# Fitting a helical minibinder to molybdenum cofactor biosynthesis protein B

An arginine projects from a helix at one end of this site, offering a binder both a long stem to pack against and a charged tip for hydrogen bonds. The target is molybdenum cofactor biosynthesis protein B from an Acidobacteriota bacterium, possibly a single domain of it, and the binder has 91 residues. All structures and outcomes described here are computed, with binding judged from models of the complex and not from experiment.

Target sequence: MDRGPRVRAAIITVSDSCAAGAKQDLTGPALARLLSENGWEIVATSVIPDEIEAIRSNVKEQVAESVRLIVLTGGTGISPRDVTPEAIRPMLDKEVPGLGELMRLRGLEQTEKAALSRSLAGCIEASLIFCLPGSTSGATQSLAAVLDLLPHAIDLLEGKTGH

Starting binder sequence: HYEEEEILEALLQILQQMLAYFQEIIAHGGHGISYKEFLAFDELFEEIEEIIEYYKKKFAKHGGHEGEEELEEVEELLRKVQKALVQALHQ

Predicted structure:
């Protein structure tokens, strides 16, 4: 692993119950631990309700601060309150469907319920955006499935060559 | 009826043991909770939350059930335990 400057990441937990204080967020901390152990600097964590404008506002803020990896967890299922893909997809410069496919494929090795996930990934400017399942196991398995690709993906977004 | 009390009491006991365990880790610094252990505890909490939701629905139908207070204690303790787990992970 190259020991250059740590790349900055942010984690956004999308959960009405966690935002209201009715439930303890365990997924955000688990993702933060996974990323920090793999060389990422966690510069922001937040817990927000399942609201399109809250989601968009938070992501815009992190993109504006040049955070290169923005990981959302929650709101990717098919329940009426699940709106994370609807909030994020219109904001993307490019969607990267293969990342979403890889995450679901790895989830299917554990549970058929992964087929119901609308997890996705894409980019806004030089920031890589991931929308992960809300369960701790689903989110961490999804992120782990793509972790090794992230440095190369960020280099591509920056237009770097000779990696 | 008394089976419900036994189940809720068992949950309180398990959660109290987990809290003590995490508090020892937090207090003494050690190695902290491994990522694998964190995920295992999270799975157990999901099972406990399902039990809590089951009894919430059951007691809502009967209103004023004595077990509602104990269920609230279980829920409050669960949140304390979860918060302690997060703190122990950051060791």
């Amino acid at each position: 692993m190259d020991r250059g400057p740590r790349v900055r990441a942010a984690i956004i937990t999308v959960s009405d119950s966690c935002a209201a204080g009715a439930k303890q967020d365990l997924t955000g901390p688990a993702l933060a631990r996974l990323l920090s152990e793999n060389g990422w600097e966690i510069v922001a964590t937040s817990v927000i309700p399942d609201e399109i404008e809250a989601i968009r506002s938070n992501v815009k803020e992190q993109v504006a601060e040049s955070v290169r990896l923005i990981v959302l967890t929650g709101g990717t299922g098919i329940s009426p309150r699940d709106v994370t893909p609807e909030a994020i997809r219109p904001m993307l410069d490019k969607e990267v469907p293969g990342l979403g496919e890889l995450m679901r494929l790895r989830g299917l090795e554990q549970t058929e319920k992964a087929a119901l996930s609308r997890s996705l990934a894409g980019c806004i400017e030089a920031s890589l955006i991931f929308c992960l399942p809300g369960s701790t196991s689903g989110a961490t398995q999804s992120l782990a499935a793509v972790l090794d690709l992230l440095p190369h993906a960020i280099d591509l977004l920056e237009g770097k060559t000779g990696h | 009826h008394y089976e419900e009390e036994e189940i809720l009491e068992a949950l309180l006991q398990i959660l109290q043991q987990m809290l003590a365990y995490f508090q020892e880790i937090i207090a003494h610094g050690g190695h902290g909770i491994s990522y694998k252990e964190f995920l295992a505890f999270d799975e157990l909490f999901e099972e406990i939350e399902e039990i809590i939701e089951y009894y919430k629905k059951k007691f809502a139908k009967h209103g004023g059930h004595e077990g509602e207070e104990e269920l609230e204690e279980v829920e409050e303790l669960l949140r304390k335990v979860q918060k302690a787990l997060v703190q122990a992970l950051h060791q």

The arginine is the target's R33. In the starting model, it hydrogen-bonds to the backbone of binder residues I33, in a loop, and L89, in helix 3. The binder's helix 2 lays Y35, F38, D42 and F45 along a surface that includes the target's L26, A30 and T136, while its E49 forms a salt bridge with the target's K23. Helix 3 covers the target's Q24 and P29.

Each variant carries substitutions in the binder and is compared with the template, the best design so far.

## The faces of helices 2 and 3

With L to V at position 39 and E to D at position 46, the first variant is expected to be a weaker binder. L39 only grazes the target's T136 and T140, and E46 has no stable partner. The variant cannot be placed confidently on the target, so contacts do not explain the loss.

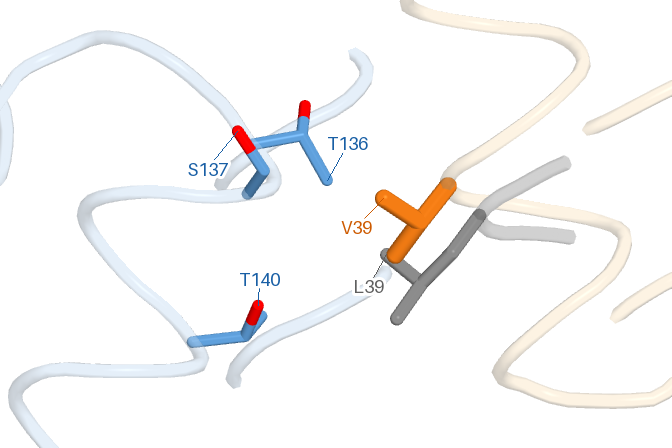
L to V at position 39 near the target's T136, S137 and T140, with the old side chain gray, the new one orange and target residues blue. The close-ups each come from a single predicted structure, whose polar contacts are dashed; the text follows the consensus of the predictions, so the two can differ.

Changing I to Q at position 33 and F to W at position 45 leaves predicted binding about the same. Tryptophan rests on the target's L26 as phenylalanine does, suggesting room for a larger ring. The loop loses its hydrogen bond to the target's R33 and Y35 loses much of its packing, but L39 settles against the target's L26 and A30, perhaps compensating.

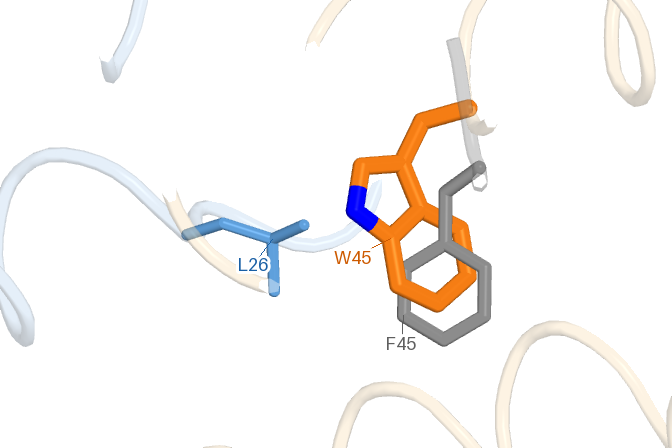
F to W at position 45 beside the target's L26.

A much weaker binder is expected from K to Y at position 83 with V to W at position 86. In the template, K83 skims the target's Q24 and V86 packs against P29. Two large rings may crowd this face of helix 3, although no reliable pose is available to show it.

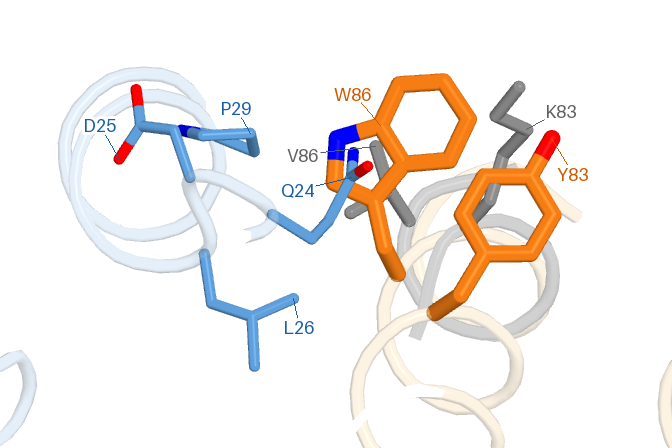
V to W at position 86 and K to Y at position 83, with the target's Q24, L26 and P29.

The next variant combines F to R at position 38, D to Y at 42, E to L at 49 and V to F at 86, and is expected to bind far more weakly. It puts a charge where F38 covers the target's nonpolar L26 and A30, removes the acid paired with K23, and enlarges two packing residues. Any of these could hurt, and the docking is too uncertain to separate them.

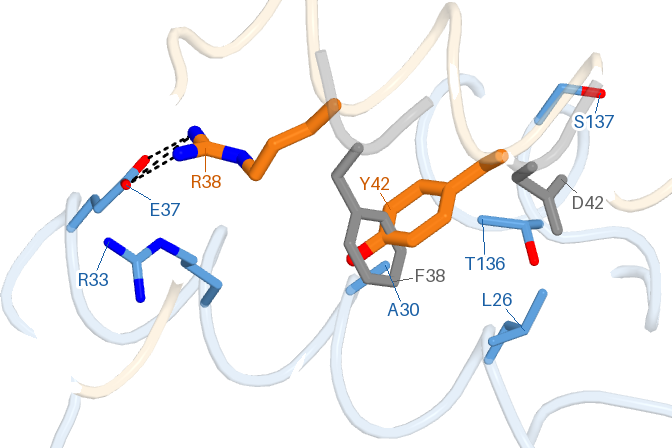
F to R at position 38 and D to Y at position 42, with the target's L26, A30, R33 and T136.

Weaker binding is also predicted for I to V at position 33, D to G at 42, E to Y at 49 and L to E at 89. Again the pose is uncertain. Glycine can destabilize a helix, tyrosine cannot form the salt bridge, and glutamate is a poor substitute for leucine against the target's P29, but these remain possibilities.

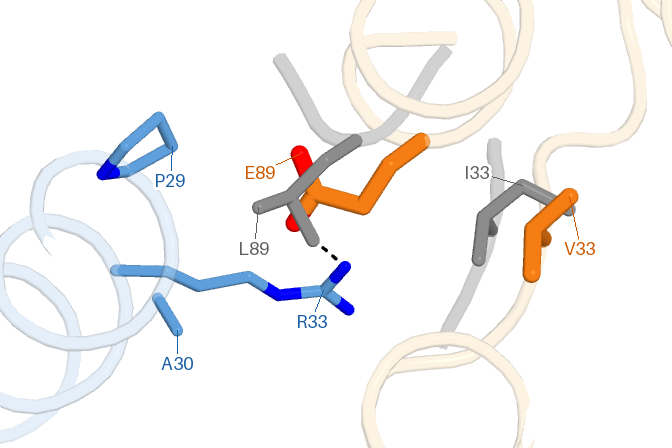
L to E at position 89 and I to V at position 33, with the target's P29, A30 and R33.

## Around the target's T136 and A30

D to A at position 42, together with L to V at position 77, is expected to give a much stronger binder. D42 presses a carboxylate against the target's L26 and T136. Alanine keeps the T136 contact, suits a helix and carries no charge that must shed water. The binder's E46 now hydrogen-bonds to the backbone of T136, while Y35 leaves the target's T140. Position 77 makes no lasting contact, so alanine is the likelier cause, though it is not tested alone. This variant becomes the template.

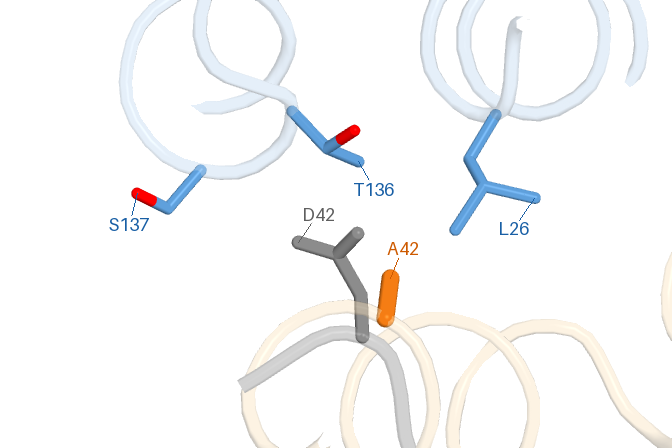
D to A at position 42 with the target's L26, T136 and S137.

Introducing I to L at position 33 and F to L at position 38 makes for a far weaker predicted binder. F38 spans the target's L26 and A30, whereas leucine reaches only A30. Y35 shifts from A30 and R33 toward T140, and the binder's L89 leaves P29. The loop gains a backbone hydrogen bond to the target's R33, but this apparently cannot offset the lost packing.

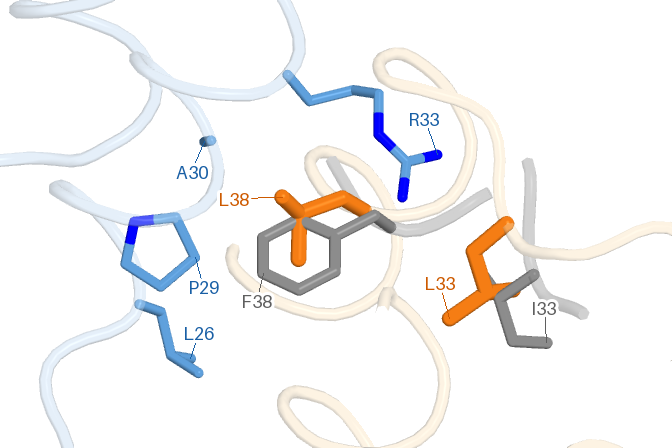
F to L at position 38 and I to L at position 33, with the target's L26, A30 and R33.

## The target's K23 loop and P29

The variant with E to F at position 49 and L to I at position 89 is expected to be a much weaker binder. F49 trades the salt bridge for packing on the target's S17 and K23. E46 takes over the pairing with K23 and gives up its hydrogen bond to T136. Isoleucine, branched close to the backbone, still touches the target's R33 but loses both the backbone hydrogen bond and the P29 contact. Either substitution could be responsible.

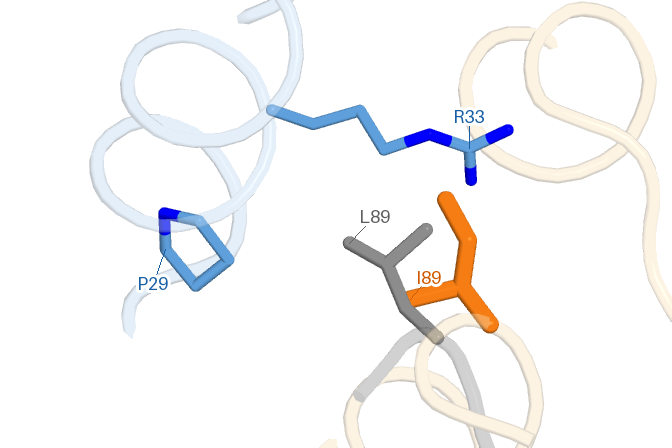
L to I at position 89 with the target's P29 and R33.

Little change in binding is expected from R to Y at position 79 with L to G at position 89. Tyrosine packs on the target's K23 and Q24, where arginine only brushes the loop. Glycine gives up leucine's packing but keeps the backbone hydrogen bond to the target's R33, which the binder's I33 also regains. Gains and losses may cancel, so leucine is not indispensable in this setting.

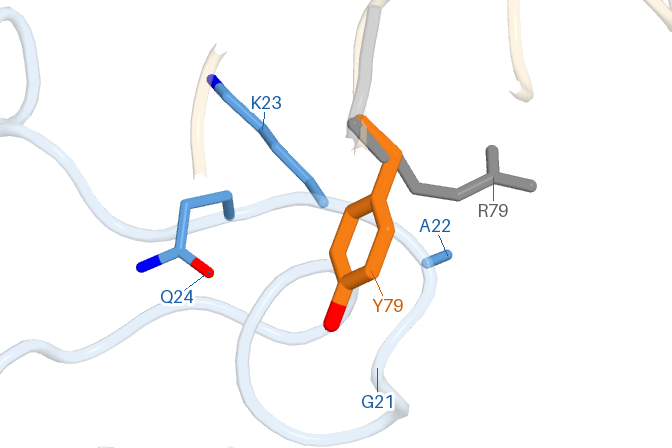
R to Y at position 79 beside the target's G21, A22, K23 and Q24.

F to Y at position 45, E to D at 46, R to D at 79 and Q to T at 82 together yield what is expected to be a weaker binder. Y45 adds packing on the target's K23 and L26, T82 keeps glutamine's partners Q24 and L26, and D79 has no steady contact. The shorter D46 no longer bonds to the T136 backbone, a plausible contributor in this template.

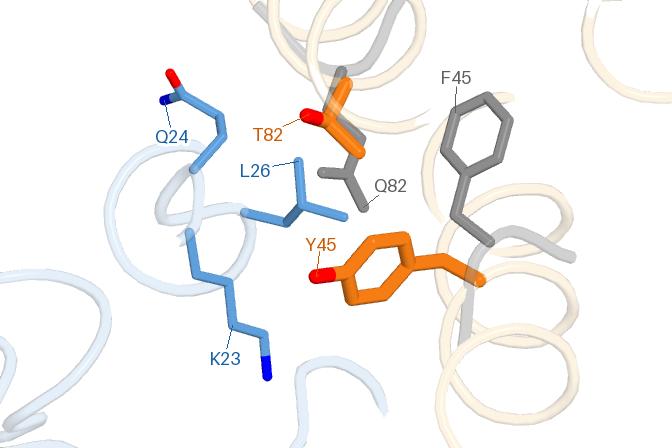
Q to T at position 82 and F to Y at position 45, with the target's K23, Q24 and L26.

Predicted binding falls sharply with E to S at position 49, R to K at 79, K to L at 83 and V to E at 86. K79 hydrogen-bonds to the backbone of the target's G21 and E86 to Q24, while L83 stays peripheral. However, serine loses the K23 salt bridge, a charge now lies against P29, and the binder's L89 slips off that proline. The new hydrogen bonds seem too little compensation.

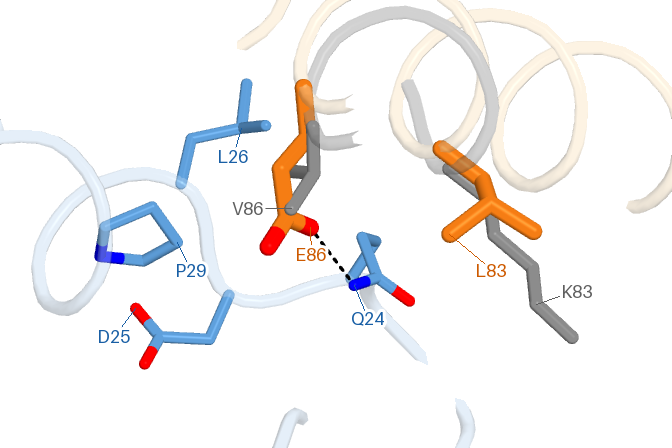
V to E at position 86 and K to L at position 83, with the target's Q24, L26 and P29.

## From the target's R33 and S137 across to Q24

A stronger binder is expected from Y to M at position 35, L to V at 39, E to D at 53 and Y to L at 55. Flexible methionine keeps the target's A30 and R33 and exchanges L34 for T140. V39 packs on the target's S137, E43 hydrogen-bonds to that serine, and F38 extends to T136, although E46 loses its bond there. Positions 53 and 55 make no steady contact, so a closer fit of helix 2 is the likely explanation. Valine at 39 also appears in the first variant, so its value may depend on context. All these substitutions enter the template.

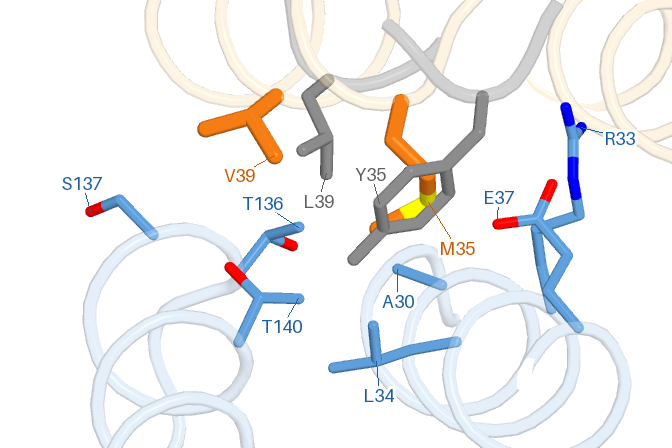
Y to M at position 35 and L to V at position 39, with the target's A30, R33, S137 and T140.

With E to D at position 46 and K to R at position 83, the variant is expected to bind about as well as the template. D46 takes the salt bridge to the target's K23 from E49, and R83, like lysine, only skims Q24. In this template E46 has no hydrogen bond to lose, which may explain why shortening it is tolerated.

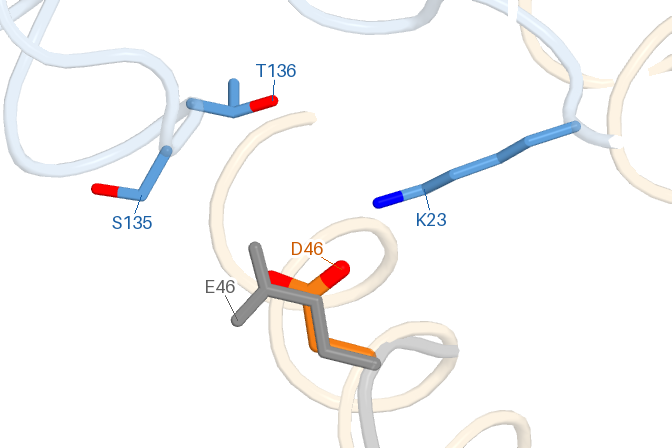
E to D at position 46 with the target's K23, S135 and T136.

The combination of M to D at position 35, A to D at 42, V to L at 86 and H to W at 90 is expected to be a far weaker binder. D35 forms a salt bridge with the target's R33, but abandons methionine's packing and approaches the like-charged E37. D42 hydrogen-bonds to T136 while returning a charge to L26. L86 spreads onto Q24 and L26 and W90 packs on R33, yet the binder's L89 loses P29. The added acids are plausible culprits, though neither is isolated.

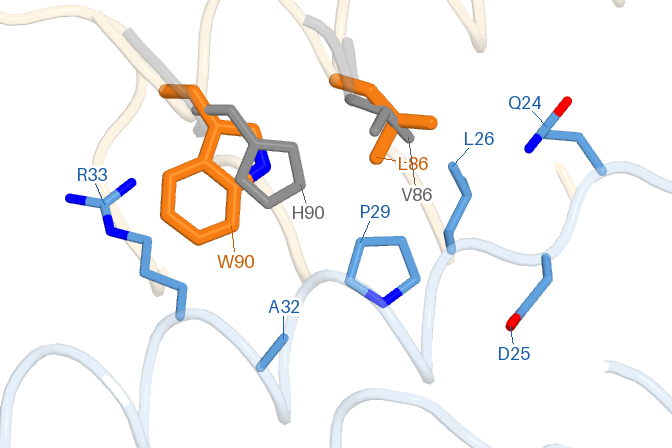
V to L at position 86 and H to W at position 90, with the target's Q24, L26, P29 and R33.

L to A at position 11, E to D at 49 and Q to T at 82 give a variant expected to be a stronger binder. Position 11, in helix 1, has no steady target contact. D49 touches the target's K23 without a salt bridge, showing that this pairing is dispensable here, and T82 retains Q24 and L26. E46 now hydrogen-bonds to both the backbone and side chain of T136, and V86 reaches Q24. The shorter side chains may let the helices seat better. These substitutions are kept.

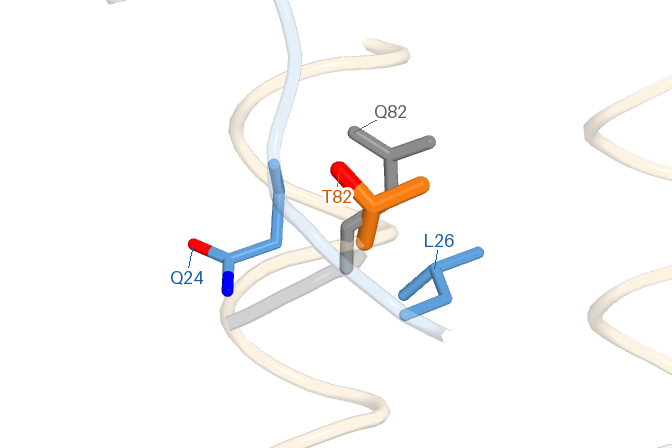
Q to T at position 82 with the target's Q24 and L26.

## The whole interface

This last variant is the best overall. It has a confidently modelled interface and is expected to be a much stronger binder than the starting design.

Final binder sequence: HYEEEEILEAALQILQQMLAYFQEIIAHGGHGISMKEFVAFAELFEEIDEIIDYLKKKFAKHGGHEGEEELEEVEEVLRKVTKALVQALHQ

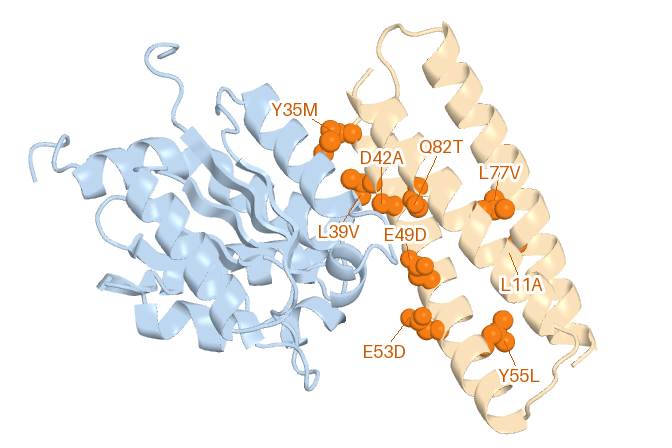
The final complex, with the target pale blue, the binder pale orange and side chains that differ from the start as orange spheres.

The predictions favor a nonpolar core on the binder's helix 2: methionine at 35 against the target's A30 and R33, phenylalanine at 38 across L26, A30 and T136, valine at 39 against S137, and a small alanine at 42. Beside this core, they favor glutamates at 43 and 46, which hydrogen-bond to the target's S137 and T136. An acid near K23 is present in every improved design, though it need not form a salt bridge.

On helix 3, the predictions favor compact T82 and V86 over the target's Q24, L26 and P29, with the backbone at position 89 placed to bond to R33. They disfavor variants with charges at 35, 38, 42 or 86, a smaller side chain at 38, or a larger one at 86. Because substitutions always come in groups, each of these preferences is an inference.